The surface that the nanobody covered on its target, a DUF1579 domain-containing protein from Maritimibacter, was a patch of β-strands rich in aromatic and aliphatic side chains, bordered by loops offering both polar and nonpolar groups. Nothing here rests on a binding measurement, and every structure and effect is a prediction.

Target sequence: MTAPLTDHLGHYEGTGTWRDTTGTHHAYGVRLTLEARGEALGLSFRHVFHEEAGQPDVTLDLTLMPTAPGLLAFDLGGLPGRGHWDGATGVLAYQVPIPGNLVEATYLFDGGTARVAGSSEKNAAGHHIMWTETLTRA

Starting nanobody: QVQLQESGGGLVEAGGSLRLSCLGSGLISSLYEVGWFRQAPGKEREFVASIEGGSDTTNYADSVKGRFTISRDNAKNTVYLQMSSLKPEDTAVYYCAGFRPPLDAVWGQGTQVTVSS

Predicted starting complex, target first:
Amino acid sequence: MTAPLTDHLGHYEGTGTWRDTTGTHHAYGVRLTLEARGEALGLSFRHVFHEEAGQPDVTLDLTLMPTAPGLLAFDLGGLPGRGHWDGATGVLAYQVPIPGNLVEATYLFDGGTARVAGSSEKNAAGHHIMWTETLTRA
Amino acid sequence: QVQLQESGGGLVEAGGSLRLSCLGSGLISSLYEVGWFRQAPGKEREFVASIEGGSDTTNYADSVKGRFTISRDNAKNTVYLQMSSLKPEDTAVYYCAGFRPPLDAVWGQGTQVTVSS
Repeated sequence: MTAPLTDHLGHYEGTGTWRDTTGTHHAYGVRLTLEARGEALGLSFRHVFHEEAGQPDVTLDLTLMPTAPGLLAFDLGGLPGRGHWDGATGVLAYQVPIPGNLVEATYLFDGGTARVAGSSEKNAAGHHIMWTETLTRA
Repeated sequence: QVQLQESGGGLVEAGGSLRLSCLGSGLISSLYEVGWFRQAPGKEREFVASIEGGSDTTNYADSVKGRFTISRDNAKNTVYLQMSSLKPEDTAVYYCAGFRPPLDAVWGQGTQVTVSS
């Protein structure tokens, strides 16, 4: 039995941290929405960095288009992205191009929670970033 | 929402030079990386150059190494792309983009560069 990603629609809140391989943890709050958009799904979030003066909130909005069972595509700033939903494990994974790099994010949905982990490829300076988030459906 | 605005595009003869500017609505120096991408008609957007926020480490696509230089001026909140020895193949819309971890990217609207033979 596999569950559809639409079982996890809703608003999520929680916290996260990111770091690169040389540096300090950077904590942030997360608000995330997974919603229906016709035949597609909307995945949007806001990161709030309360403890970093001058760091504005950051938002991202992805429209995930089903292309085959379990396969998703989207466009971010003219760059193609792709994702996969595995209903047997409750895992959503996707890749996002960023300036000079590629980032992969993985979400584990379990009941009313989502746990997130991600990382980037190594940049020219030999650094890559990693992050984790813990979110609860609100 | 952070926004980036490109300027400095135009028409230039092959072998010529052009300087693109990318001005941020917030502190560009706070971005982990800022980069330039370009897109020719009918082609996918491709990486051109980037500069790391903390270390000023730069990276270049092989096709522009030795001809283009990316730099940052924190006092003017601007990232530059100095393009030299321009070729018709460099004709494209050039986009500035910024990265803020963990996966936030912001894009400008683009500036046209046309290199005539």

Numbering runs sequentially along each chain and follows no antibody scheme. In the starting model, the binder's third complementarity-determining loop, CDR3, laid P101, P102 and L103 against target W18, Y28, F45, H47, L60 and W131. CDR1 reached target D20, CDR2 met the target loop from N123 to H127, and the framework covered target G77, L79, P99 and G100. Each trial made one or more replacements in the best design so far, the incumbent.

Trial 1, F99G in CDR3, gave a far poorer predicted binder. The phenylalanine had rested against target I98, V103 and I129, and with glycine the nanobody could not be placed reliably. Removing the ring probably emptied a hydrophobic space and loosened the loop.

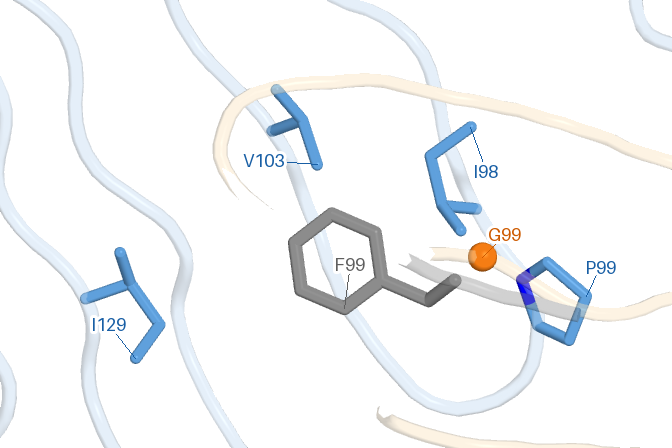
F99G beside target I98, P99, V103 and I129, with the old side chain gray, the new residue orange and target residues blue. Each close-up shows one of several predicted models, with close polar atoms joined by dashes; the discussion ignores those that don't recur across predictions.

In trial 2, E33Q+D104Y left predicted binding about the same and was not kept. Position 33 in CDR1 stayed at the fringe of the interface, while the CDR3 tyrosine lay against target V58, as the aspartate had. Binder R100 gained contacts with target Q55 and P56, but binder F47 left target G100, so gains and losses may have cancelled.

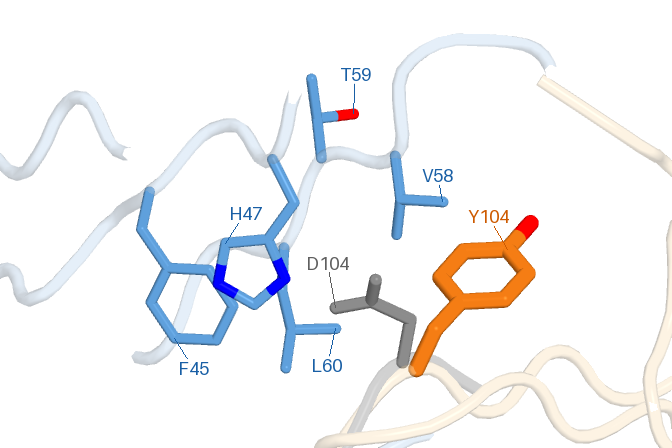
D104Y with target F45, H47, V58, T59 and L60.

Trial 3, G98L in CDR3, was predicted to impair binding severely. The glycine had only grazed target P99, and the variant had no dependable pose. There may have been no room for a side chain, or the loop may have needed a backbone shape that glycine adopts easily.

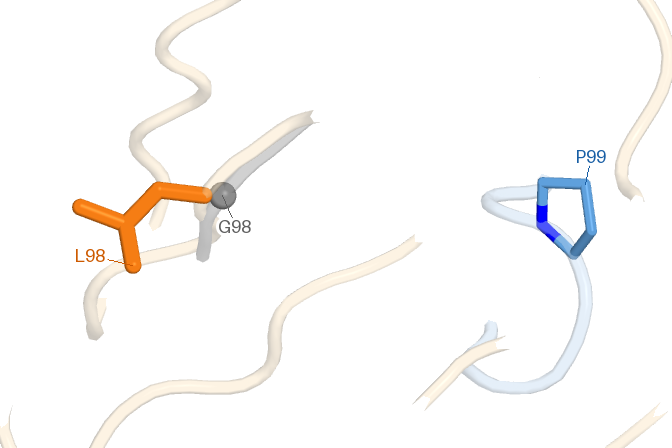
G98L next to target P99.

Trial 4 combined T57A+F99H+D104H and produced a better predicted binder, which became the incumbent. In CDR2, A57 kept target A125 but gave up A124. Binder H99 held on to target I98, losing V103 and I129 in this model. Binder H104 retained target V58 and added L60 and a hydrogen bond to the T59 backbone, while binder R100 gained target F49. Histidine can both pack and donate a hydrogen bond, which plausibly suited this strand, although no replacement could be credited separately.

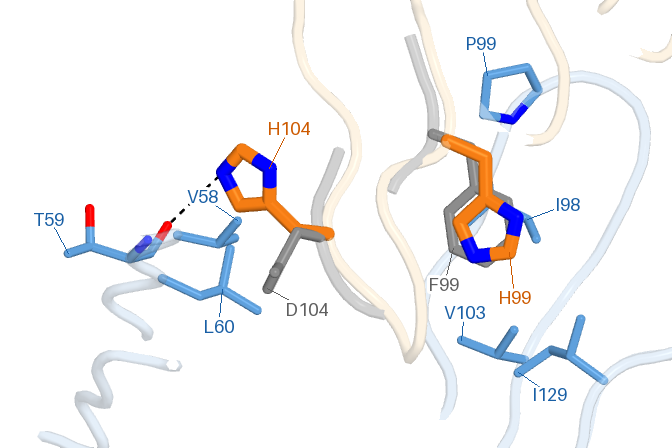
F99H and D104H among target V58, T59, L60, I98, V103 and I129.

With R100Y in trial 5, predicted binding was essentially unchanged, and the incumbent stayed. The CDR3 arginine had contacted target F49, Q55 and V58, hydrogen bonding to Q55, whereas tyrosine lay on P56 and V58. The binder's P101 backbone now bonded to target Q55 and its P102 gained target W18, which perhaps made it an even exchange.

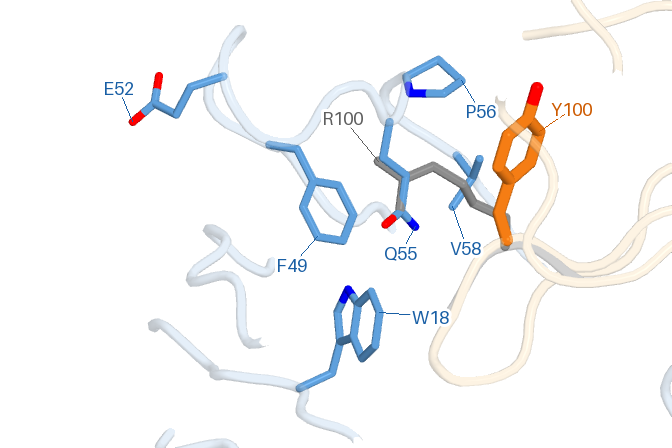
R100Y with target W18, F49, Q55, P56 and V58.

Y32R+A57N, in trial 6, made a poorer predicted binder. In CDR1, Y32 had packed against target W18, D20 and I129 and hydrogen bonded to D20. Arginine offered only a salt bridge to D20. Binder N57 lost the alanine's contact with target A125, and binder E52 lost its bond to target H127. A charge pair apparently could not repay these combined losses.

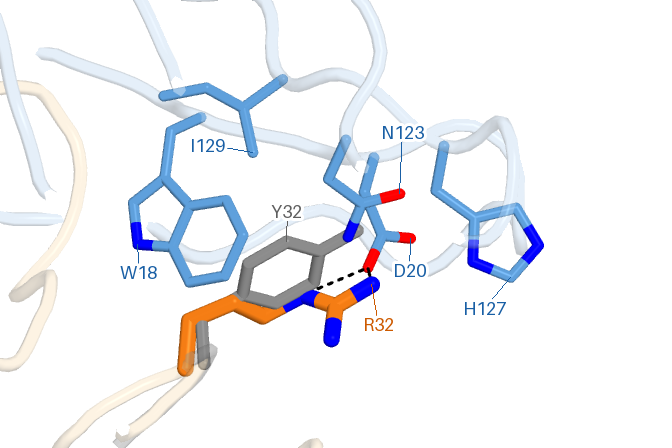
Y32R near target W18, D20, H127 and I129.

Trial 7, S55G+A105I, was predicted to improve binding, and both replacements were carried forward. In CDR3, A105 had scarcely reached target P97 and P99, whereas isoleucine settled against L76 and I98. In CDR2, G55 lost the serine's faint touch on target A125. Binder F47 and P101 gained target P99 and I129, respectively, while binder R100 left target F49. A larger aliphatic group filling a hydrophobic space was the likeliest explanation, though it was not tested alone.

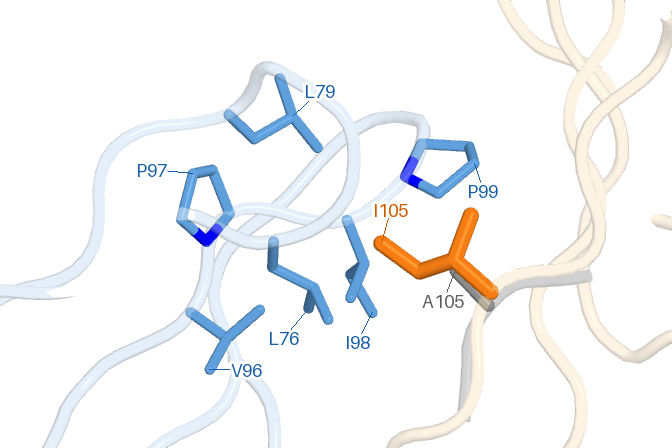
A105I among target L76, L79, V96, P97, I98 and P99.

Trial 8 introduced P101W, and the result was a much poorer predicted binder. The CDR3 proline had sat on target W18 and I129, but tryptophan lay against H47, V58 and W131. Despite some new contacts nearby, binder H99, P102 and L103 lost target I129, H47 and F45, respectively. The bulky ring seemed to displace its neighbours, and the loop may also have missed proline's rigidity.

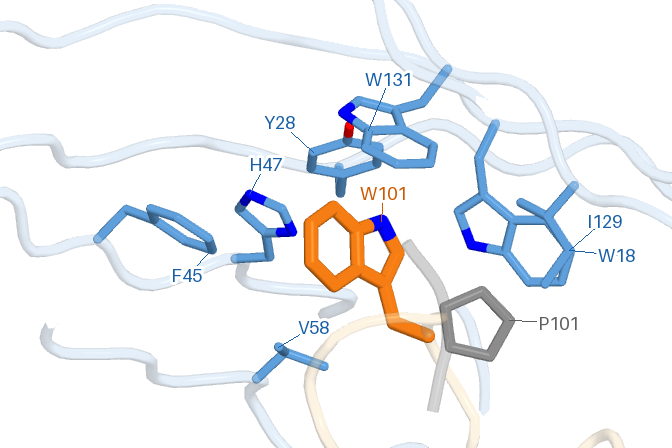
P101W with target W18, H47, V58, I129 and W131.

In trial 9, G53I in CDR2 yielded a better predicted binder and the new incumbent. Neither residue made lasting contact with the target, so direct packing did not explain the gain. Elsewhere, binder E33 gained a hydrogen bond to target N123 and binder R100 regained target F49, while binder A57 and P101 lost target A125 and I129. Isoleucine may have acted indirectly, by adjusting the loops.

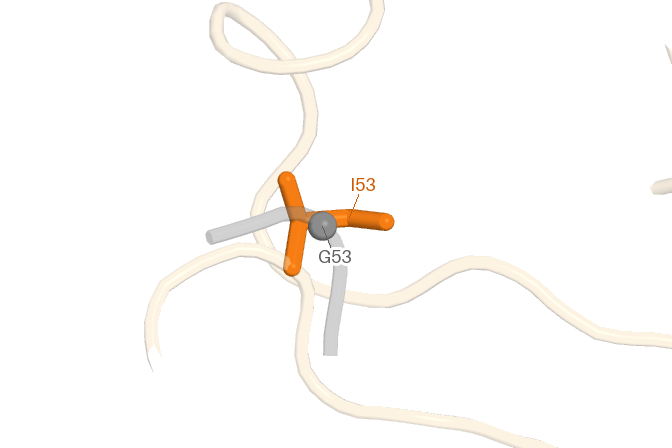
G53I, with no target residue near enough to be drawn.

S50T, also in CDR2, was predicted to impair binding in trial 10. Serine and threonine both lay against target P99, but binder N59 lost its hydrogen bond to the backbone of target G100. The extra methyl group may have nudged a closely fitted loop out of position.

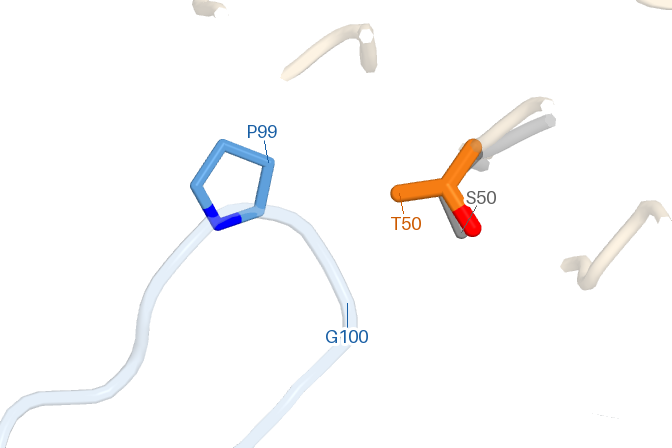
S50T beside target P99 and G100.

Trial 11, E33D+G35R+G98A, gave a far poorer predicted binder. Binder E33 had bonded to target N123, and the glycines in CDR1 and CDR3 had both brushed target P99. No credible complex emerged to show new contacts. Aspartate might have been too short for the bond, and either glycine replacement could have caused crowding, but the causes could not be separated.

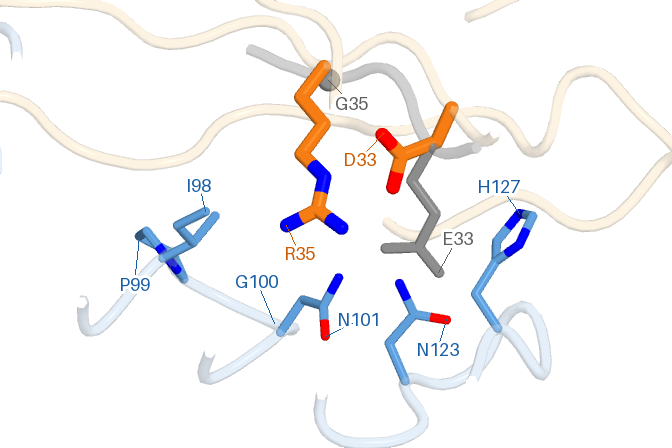
G35R and E33D with target I98, P99, G100, N101, N123 and H127.

In trial 12, S50T+G98A+P102V was predicted to impair binding greatly. In CDR3, V102 kept the proline's contacts with target Y28, H47 and W131 and added W18. However, binder T50 and A98 lost touch with target P99, binder E52 lost its hydrogen bonds to target N123 and H127, and binder N59 lost its bond to target G100. Added packing apparently did not compensate. S50T had already been unfavorable alone, and the larger drop suggested a further cost from one or both companions.

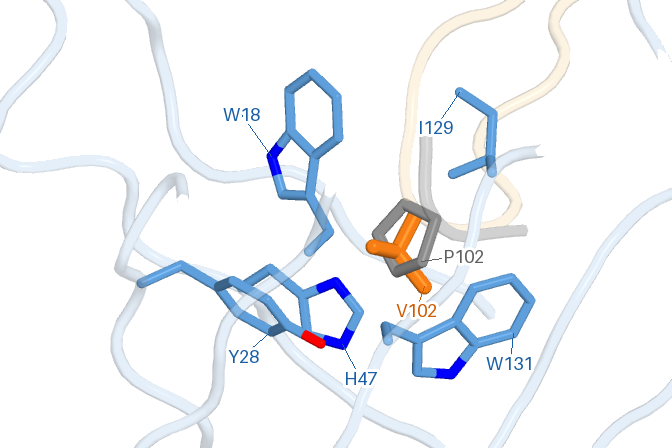
P102V among target W18, Y28, H47, I129 and W131.

E33F+G35F+R100Y made trial 13 a much poorer predicted binder, with no trustworthy placement on the target. Phenylalanine could not reproduce the side-chain hydrogen bond from binder E33 to target N123, and a ring at binder position 35 may have crowded target P99. Binder R100 had lain on target F49 and V58, but R100Y had been neutral in an earlier incumbent, so suspicion fell mainly on the CDR1 pair.

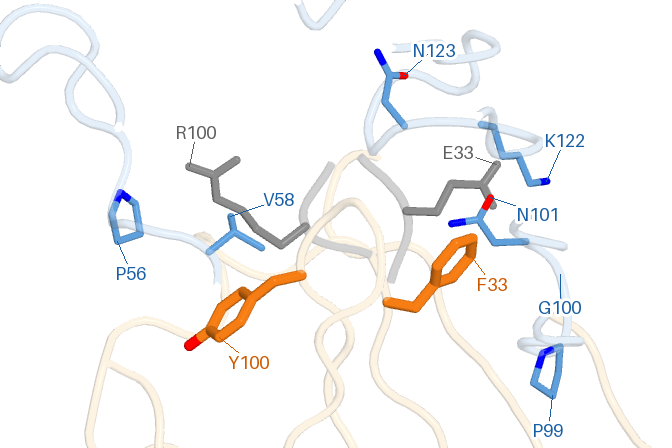
R100Y and E33F with target P56, V58, P99, N101 and N123.

For V34W+H104P, in trial 14, the prediction was sharply impaired binding. In CDR1, V34 had only skimmed target P99, while binder H104 had contacted target V58 and bonded to the T59 backbone. The variant found no convincing pose. Proline cannot donate that hydrogen bond, and tryptophan may have overfilled a position that usually faces the nanobody's core. Either could have been responsible.

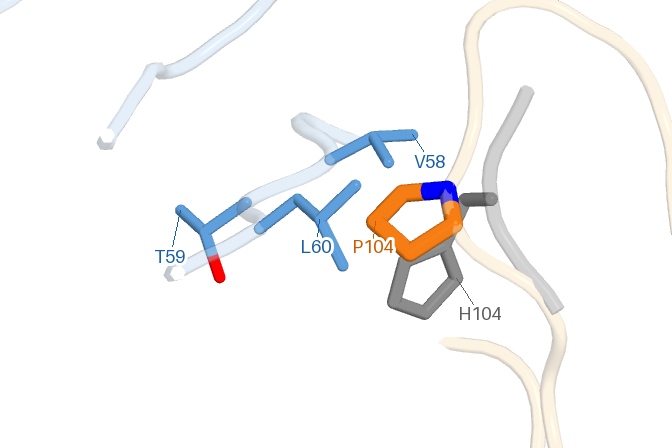
H104P near target V58, T59 and L60, with the variant overlaid on the incumbent's pose.

Trial 15, H99F+R100K, produced a far poorer predicted binder. The restored phenylalanine touched target V103 and I129, where histidine had touched I98 and I129. Lysine kept target F49 and V58 and added a salt bridge to the target's E52 and a hydrogen bond to its Q55. Elsewhere, binder E33 lost its bond to target N123 and binder L103 left target Y94. These mixed changes did not readily explain so large a drop.

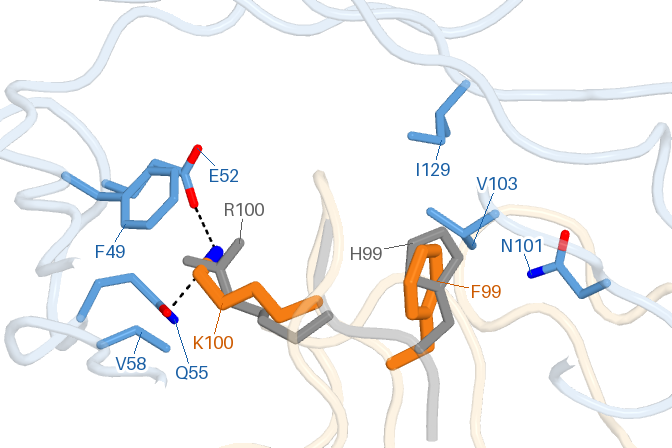
R100K and H99F with target F49, E52, Q55, V58, V103 and I129.

The best design overall was the incumbent from trial 9, carrying G53I+S55G+T57A+F99H+D104H+A105I. It was a far better predicted binder than the start, with an interface modelled at moderate confidence.

Final nanobody: QVQLQESGGGLVEAGGSLRLSCLGSGLISSLYEVGWFRQAPGKEREFVASIEIGGDATNYADSVKGRFTISRDNAKNTVYLQMSSLKPEDTAVYYCAGHRPPLHIVWGQGTQVTVSS

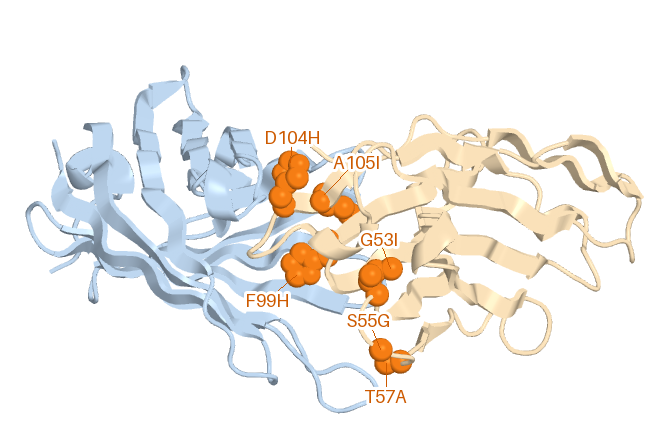
The final complex, with the target pale blue, the binder pale orange and side chains that differ from the start as orange spheres.

Taken together, the predictions favored a binder whose CDR3 fitted compact nonpolar residues, P101, P102 and L103, onto the target's aromatic strands. Around them, the preferred design had a ring at 99, a histidine at 104 bonding to the target's T59 backbone, and an aliphatic side chain at 105 near target L76, although these choices arrived in combinations. Binder position 100 accepted arginine or tyrosine, and isoleucine at 53 helped without steady contact. Aromatic binder residues covered the margins: Y32 by target D20 and I129, and F37, F47 and W107 around target L79 and P99. Binder E33, E52 and N59 supplied hydrogen bonds to the target loops bearing N123, H127 and G100.

The predictions disfavored glycine at binder position 99, leucine at 98, tryptophan at 101 and threonine at 50. On the weaker evidence of combined replacements, they also argued against bulk at 34 or 35, arginine at 32 and proline at 104. They repeatedly favored preserving the existing packing and hydrogen bonds over trading them for a salt bridge or a larger side chain.